A tyrosine sits at the end of a helix in our target, a pathogenicity locus protein from Bacillales. Around it lie a leucine, a phenylalanine and an aspartate, and the starting nanobody is modelled against this patch.

Target sequence: MLRKQKVKLAAIASFQTHDLARVLGCTEERAKLLIALAQFQTIPSAGPDLAKHVIDLGVYSLAELKGKDPAELFDQLERLYGFRIDPCVEDGIRLMVHHAETPCSGKRWWDFTEERKWYRQKHGYPDTRPER

Starting nanobody: EVQLVESGGGVVQPGGSLRLSCAASGFTISTALLYWYRQAAGIERELIASISPSGSTHYVDSVKGRFTISRDNSENTMYLQMNSLRAEDTGLYYCTADLVIGFPGTPPKSPEYWGQGTLVTVSS

Predicted structure:
Amino acid sequence: MLRKQKVKLAAIASFQTHDLARVLGCTEERAKLLIALAQFQTIPSAGPDLAKHVIDLGVYSLAELKGKDPAELFDQLERLYGFRIDPCVEDGIRLMVHHAETPCSGKRWWDFTEERKWYRQKHGYPDTRPER
Amino acid sequence: EVQLVESGGGVVQPGGSLRLSCAASGFTISTALLYWYRQAAGIERELIASISPSGSTHYVDSVKGRFTISRDNSENTMYLQMNSLRAEDTGLYYCTADLVIGFPGTPPKSPEYWGQGTLVTVSS
Repeated sequence: MLRKQKVKLAAIASFQTHDLARVLGCTEERAKLLIALAQFQTIPSAGPDLAKHVIDLGVYSLAELKGKDPAELFDQLERLYGFRIDPCVEDGIRLMVHHAETPCSGKRWWDFTEERKWYRQKHGYPDTRPER
Repeated sequence: EVQLVESGGGVVQPGGSLRLSCAASGFTISTALLYWYRQAAGIERELIASISPSGSTHYVDSVKGRFTISRDNSENTMYLQMNSLRAEDTGLYYCTADLVIGFPGTPPKSPEYWGQGTLVTVSS
């Protein structure tokens, strides 16, 4: 069993679920989570908190994001949590959708801040948005 | 068959601490959105904290820095550590869960699994 060794993101991201579960002595459910976390963090500027948000939407691969509306994903995330979250999370979701559709674009999450601000100025948020 | 049982409430002085437990059966808490609500007399239930499957935590402003939501997946139990308690924290505390976390575009439902609650009384 690997104790206290850091496994690089790329190495974790390339495992099959069963194999990682066996190596770590954990459930396949936990291995699936770790692989998805690692895969999302290989995207430039995507940190662990953004990866967790994406997983909380029920997304375990980039392919699942193709063609999705990042504003709707952000709004769903706030409804799931029951609270407002940092608007920069939407910028990160916009990055994730963009990367799923256009790999190797070189974009970072902050490249989407202006787009998000214009979108929300024009369209706002849903009536179901958490009050806080 | 889904059950949530709150415990750990009691009477405490202002500034005191309590730890609430929420024991779950009939589902696995690691895959659910988990919530703490409280209800003071004559007021609607208020969402005060949530914890997601990925471990993301969120709090209403009035409890931030004082309350900590956590879970122990091996015990299938969620906790609420309440520190620096105030008189306005008095109320019934409920845990609840949203078991359906689907692919994006599936709207979340209101929590529908409620326990009887555990009473917290903060008295001067």

Every structure here, and every gain, loss or tie, is computed rather than measured. Numbering is sequential along each chain, with no antibody scheme.

The nanobody's CDR2 surrounds that tyrosine, target Y81, and hydrogen-bonds to target D56. CDR1 meets target L80, while CDR3 reaches toward target Q76. Each variant edits the nanobody's baseline, meaning the best design so far.

With Y35→W, would you predict a stronger or weaker binder? Weaker. In CDR1, Y35 hydrogen-bonds to the backbone of target L80. Tryptophan bonds to target Y81's backbone instead, while nanobody S50 loses its own bond there and S52 and P108 lose packing. The larger ring probably unsettles its neighbours.

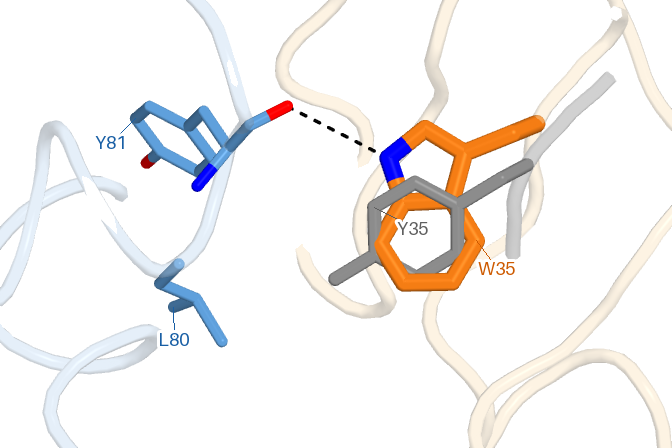
Y35→W beside target L80 and Y81, with the old side chain gray, the new one orange and target residues blue. Only one of the repeated predictions is pictured each time, with dashes for its possible hydrogen bonds; some don't hold up in repeat predictions, and the text doesn't count them.

Which better describes S50→L with S54→Q, stronger or weaker than the baseline? Far weaker, by prediction. These CDR2 serines hydrogen-bond to the target, S50 to Y81's backbone and S54 to D56. The variant has no reliable placement, perhaps because larger side chains cannot fit, though either edit could be responsible.

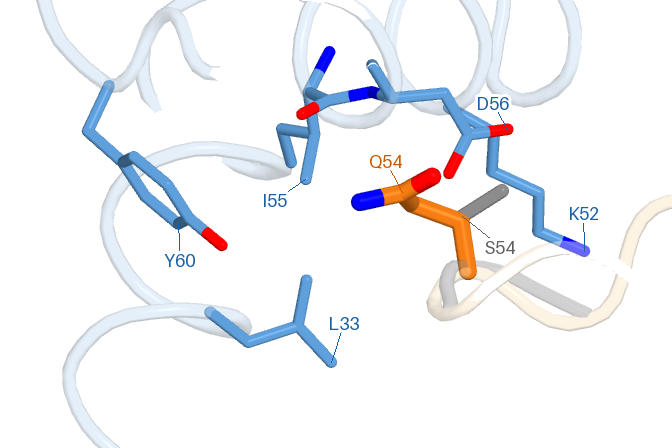
S54→Q near target K52, I55 and D56.

Up, down or flat: how does S52→M with S56→R move predicted binding? Sharply down. Both CDR2 serines rest against target Y81, and S52 also hydrogen-bonds to target D56. No convincing complex emerges with the longer side chains, which may reflect crowding, the missing hydroxyl at 52, or both.

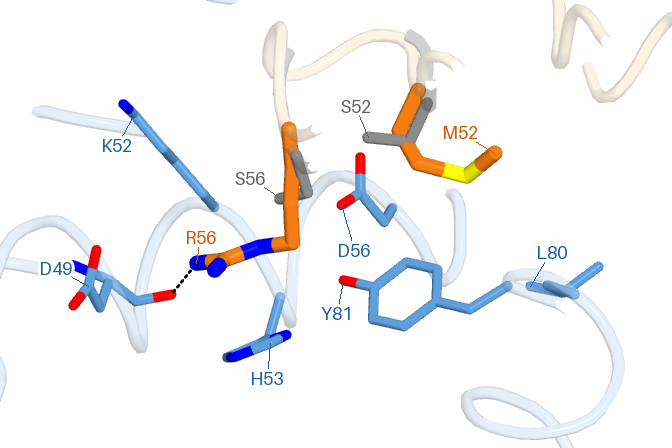
S52→M and S56→R near target H53, D56 and Y81.

Would Y35→L make the expected binding stronger or weaker? Much weaker. Leucine has neither an aromatic ring nor a hydroxyl to reach target L80's backbone, and the nanobody's position becomes uncertain. Hydrophobicity alone seems insufficient here.

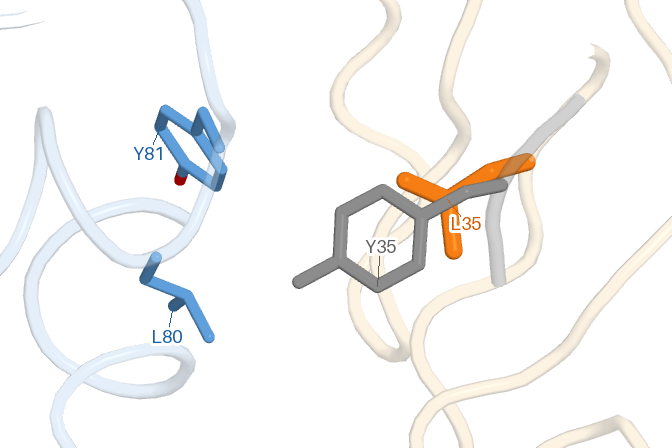
Y35→L beside target L80 and Y81.

Is the variant with P104→G and T106→D stronger or weaker? Neither; predicted binding is about the same. In CDR3, the proline's packing against target V59 and L73 gives way to a glancing contact with Q76. Position 106, previously without a lasting contact, just brushes target L80. The proline looks dispensable, but the baseline stays.

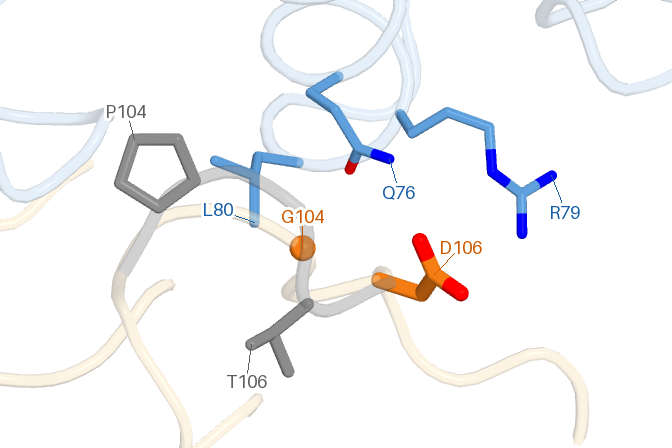
P104→G and T106→D near target Q76, R79 and L80.

Does S54→T send computed binding up, down or nowhere? Up. Threonine keeps serine's side-chain and backbone hydrogen bonds to target D56 and its contact with K52, then adds packing against target I55 and D56. Its extra methyl group plausibly fills spare room without sacrificing the hydroxyl. This becomes the baseline.

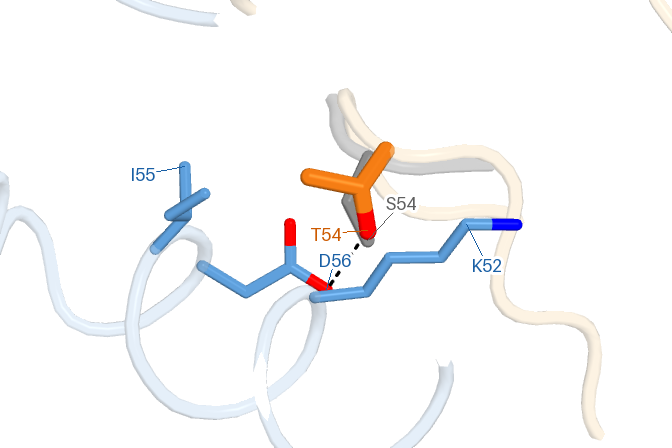
S54→T beside target K52, I55 and D56.

If S56→N, D98→N and P107→G are made together, is the predicted binder stronger or weaker? Stronger, and all three carry forward. Nanobody N56 still lies against target Y81 and now hydrogen-bonds to both it and target D56. Nanobody H58 also gains contact with target I85. Position 98 has no stable target contact before or after, and 107 goes from none to grazing target R79. The amide at 56 is a tempting explanation, but no variant isolates it.

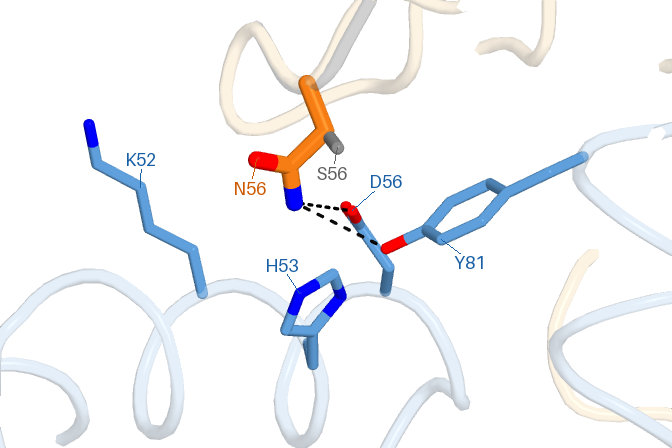
S56→N near target K52, H53, D56 and Y81.

Which fits F103→Y better, stronger or weaker? Neither; modelled binding is comparable, so the edit is left behind. In this baseline, CDR3's F103 only skims target Q76. Tyrosine settles against target V59, K68 and L73 and hydrogen-bonds to E64's backbone. The contacts don't explain why this brings no gain.

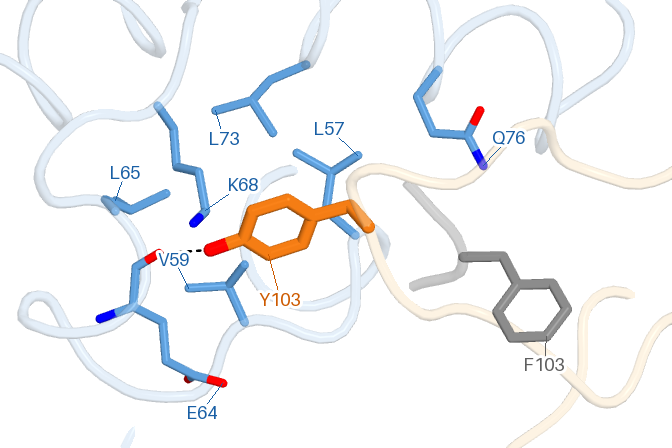
F103→Y among target V59, E64, K68, L73 and Q76.

Up, down or flat for S52→K with T54→Y? Predicted binding falls steeply, with no dependable docking. Both original CDR2 residues hydrogen-bond to target D56. Lysine might seem a natural partner for that aspartate, but the pair of replacements is probably too bulky.

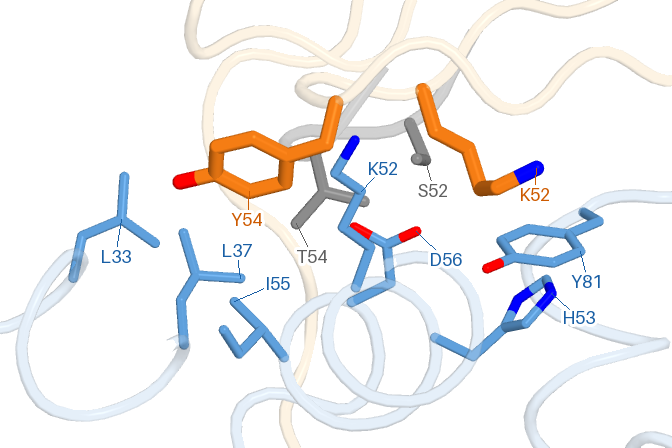
S52→K and T54→Y near target K52, I55, D56 and Y81.

Would you expect L33→F with G102→Y to bind more strongly or more weakly? More strongly, in the prediction, and the pair joins the baseline. In CDR1, L33 was resting on target L80 alone, whereas phenylalanine's broad ring spans target D56, L80 and Y81. In CDR3, Y102 leans on target Q76, where glycine only brushed L57, G58 and Q76. Either ring could be helping by covering more surface.

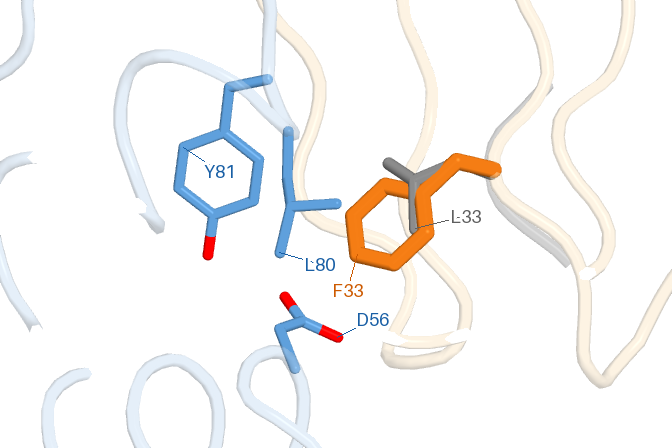
L33→F beside target D56, L80 and Y81.

Is the combination of S30→Y, T54→K and N56→Q stronger or weaker than the baseline? Far weaker, as computed, with no trustworthy binding position. S30 hardly reached target E29, while T54 and N56 both hydrogen-bonded to target D56. That makes the lengthened CDR2 side chains the likelier culprits, though the effects cannot be separated.

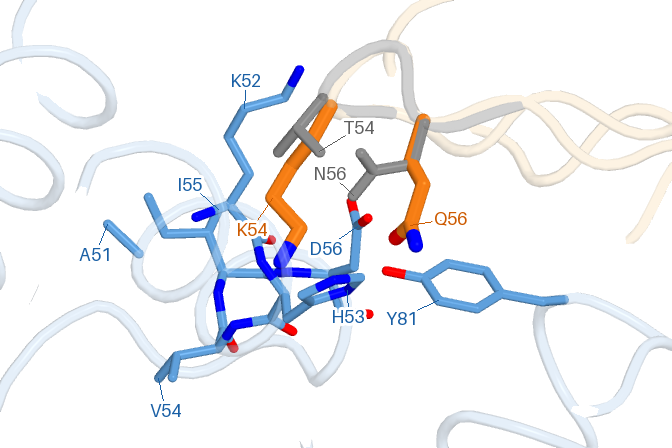
T54→K and N56→Q near target K52, I55, D56 and Y81.

Does predicted binding rise, fall or hold with Y35→M and S52→K? It falls a long way. The edits remove the hydroxyls that bonded to target L80's backbone and D56, and no clear complex forms. Both variants containing K52 on the nanobody fare badly, although each carries another suspect edit.

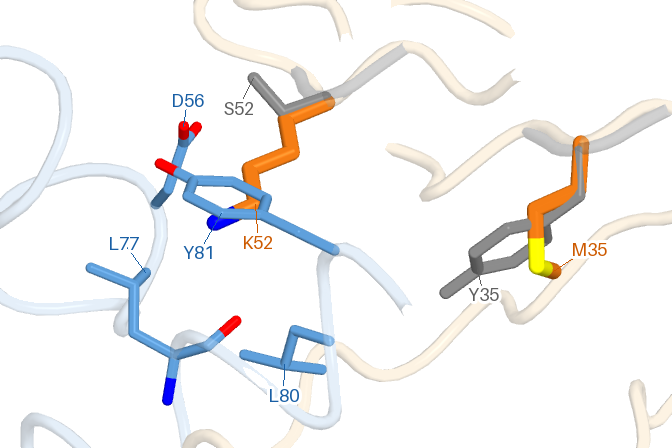
Y35→M and S52→K near target D56, L80 and Y81.

Given S30→D, would you call the result stronger or weaker? Neither; expected binding is comparable, and the baseline stands. This CDR1 serine only grazes target E29, and aspartate holds no lasting contact. Despite new CDR3 contacts with target L57 and Q76, the edit seems too peripheral to matter.

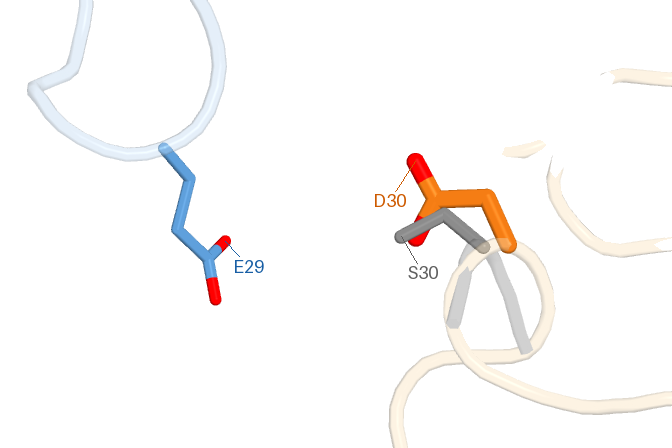
S30→D near target E29.

Which describes the reversal Y102→G, a stronger binder or a weaker one? Neither; it is predicted to bind about equally. The tyrosine's packing against target Q76 disappears, while nanobody F103 picks up target K68 and L73. This suggests that L33→F supplied most of the earlier gain, though CDR3 may be compensating. The baseline keeps Y102.

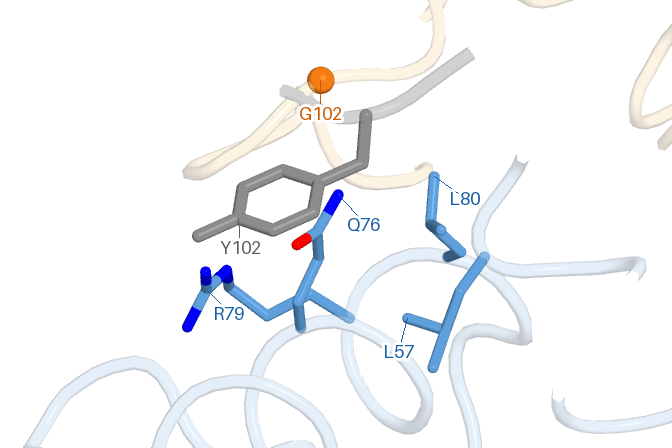
Y102→G near target L57, Q76, R79 and L80.

Up, down or flat: what does Y35→H do to modelled binding? Down. Histidine preserves the hydrogen bond to target L80's backbone, and nanobody I101 even gains contacts with target L57 and L80. The bond alone is apparently not enough, and tyrosine's larger, less polar ring may fit better.

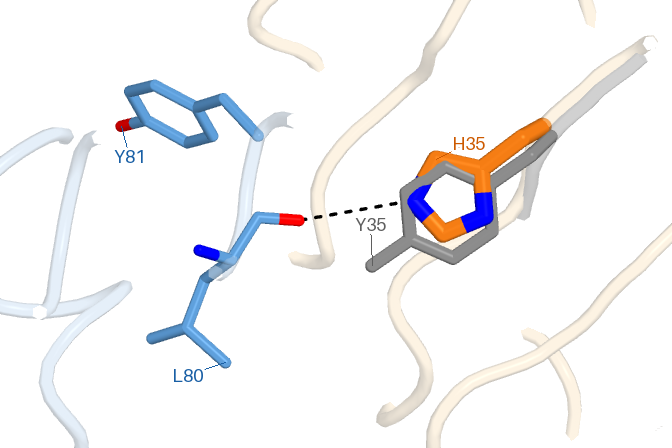
Y35→H beside target L80 and Y81.

Would S50→D give a stronger or weaker binder? A far weaker one is predicted, and its placement is unresolved. Serine can donate a hydrogen bond to target Y81's backbone, which a charged aspartate side chain cannot. Burying that charge near target F83 is probably costly too.

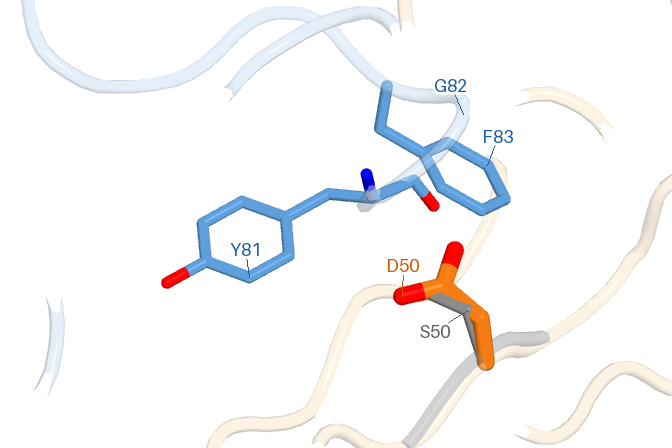
S50→D near target Y81, G82 and F83.

Is F33→V with Y35→F stronger or weaker than the baseline? Weaker, by prediction. Valine keeps contact with target L80 but loses D56 and Y81. Phenylalanine at 35 gives up the backbone hydrogen bond and only skims target L80 and Y81. Either loss could explain the drop.

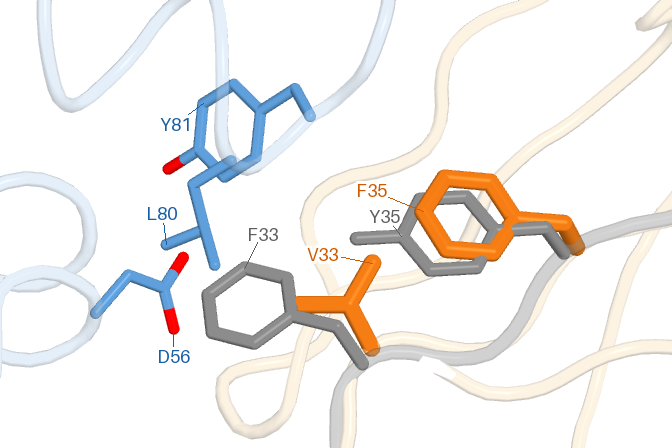
F33→V and Y35→F beside target D56, L80 and Y81.

The best design overall carries L33→F, S54→T, S56→N, D98→N, G102→Y and P107→G. It is predicted to bind far better than the starting nanobody, with a confidently modelled interface.

Final nanobody: EVQLVESGGGVVQPGGSLRLSCAASGFTISTAFLYWYRQAAGIERELIASISPTGNTHYVDSVKGRFTISRDNSENTMYLQMNSLRAEDTGLYYCTANLVIYFPGTGPKSPEYWGQGTLVTVSS

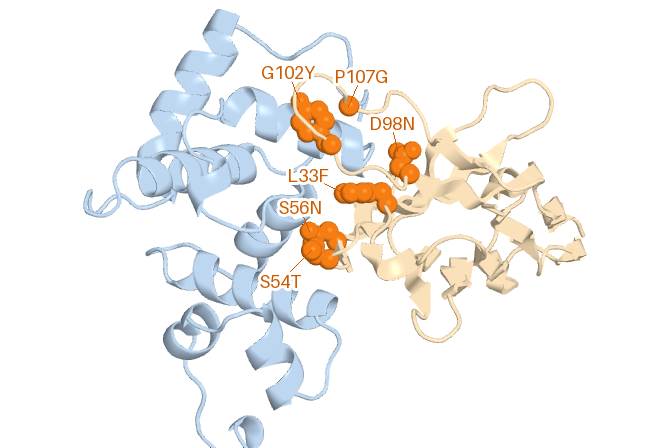
The whole final complex, with the target pale blue, the nanobody pale orange and side chains that differ from the start as orange spheres.

For this target, the predictions favor compact polar side chains in CDR2. Serine at 50 bonds to target Y81's backbone, while serine at 52 and threonine at 54 engage target D56. Asparagine at 56 bridges target D56 and Y81, although its benefit is seen only alongside other edits.

Around that core, they favor aromatic rings in CDR1: phenylalanine at 33 to cover target D56, L80 and Y81, and tyrosine at 35 to reach L80's backbone. Nanobody L47 and H58 cover the loop around target F83, but remain untested. Position 30 and the CDR3 positions tried appear more forgiving. The changes to avoid are replacing Y35, putting aspartate at 50, and loading 50, 52, 54 or 56 with long or bulky side chains, even when their charge looks complementary.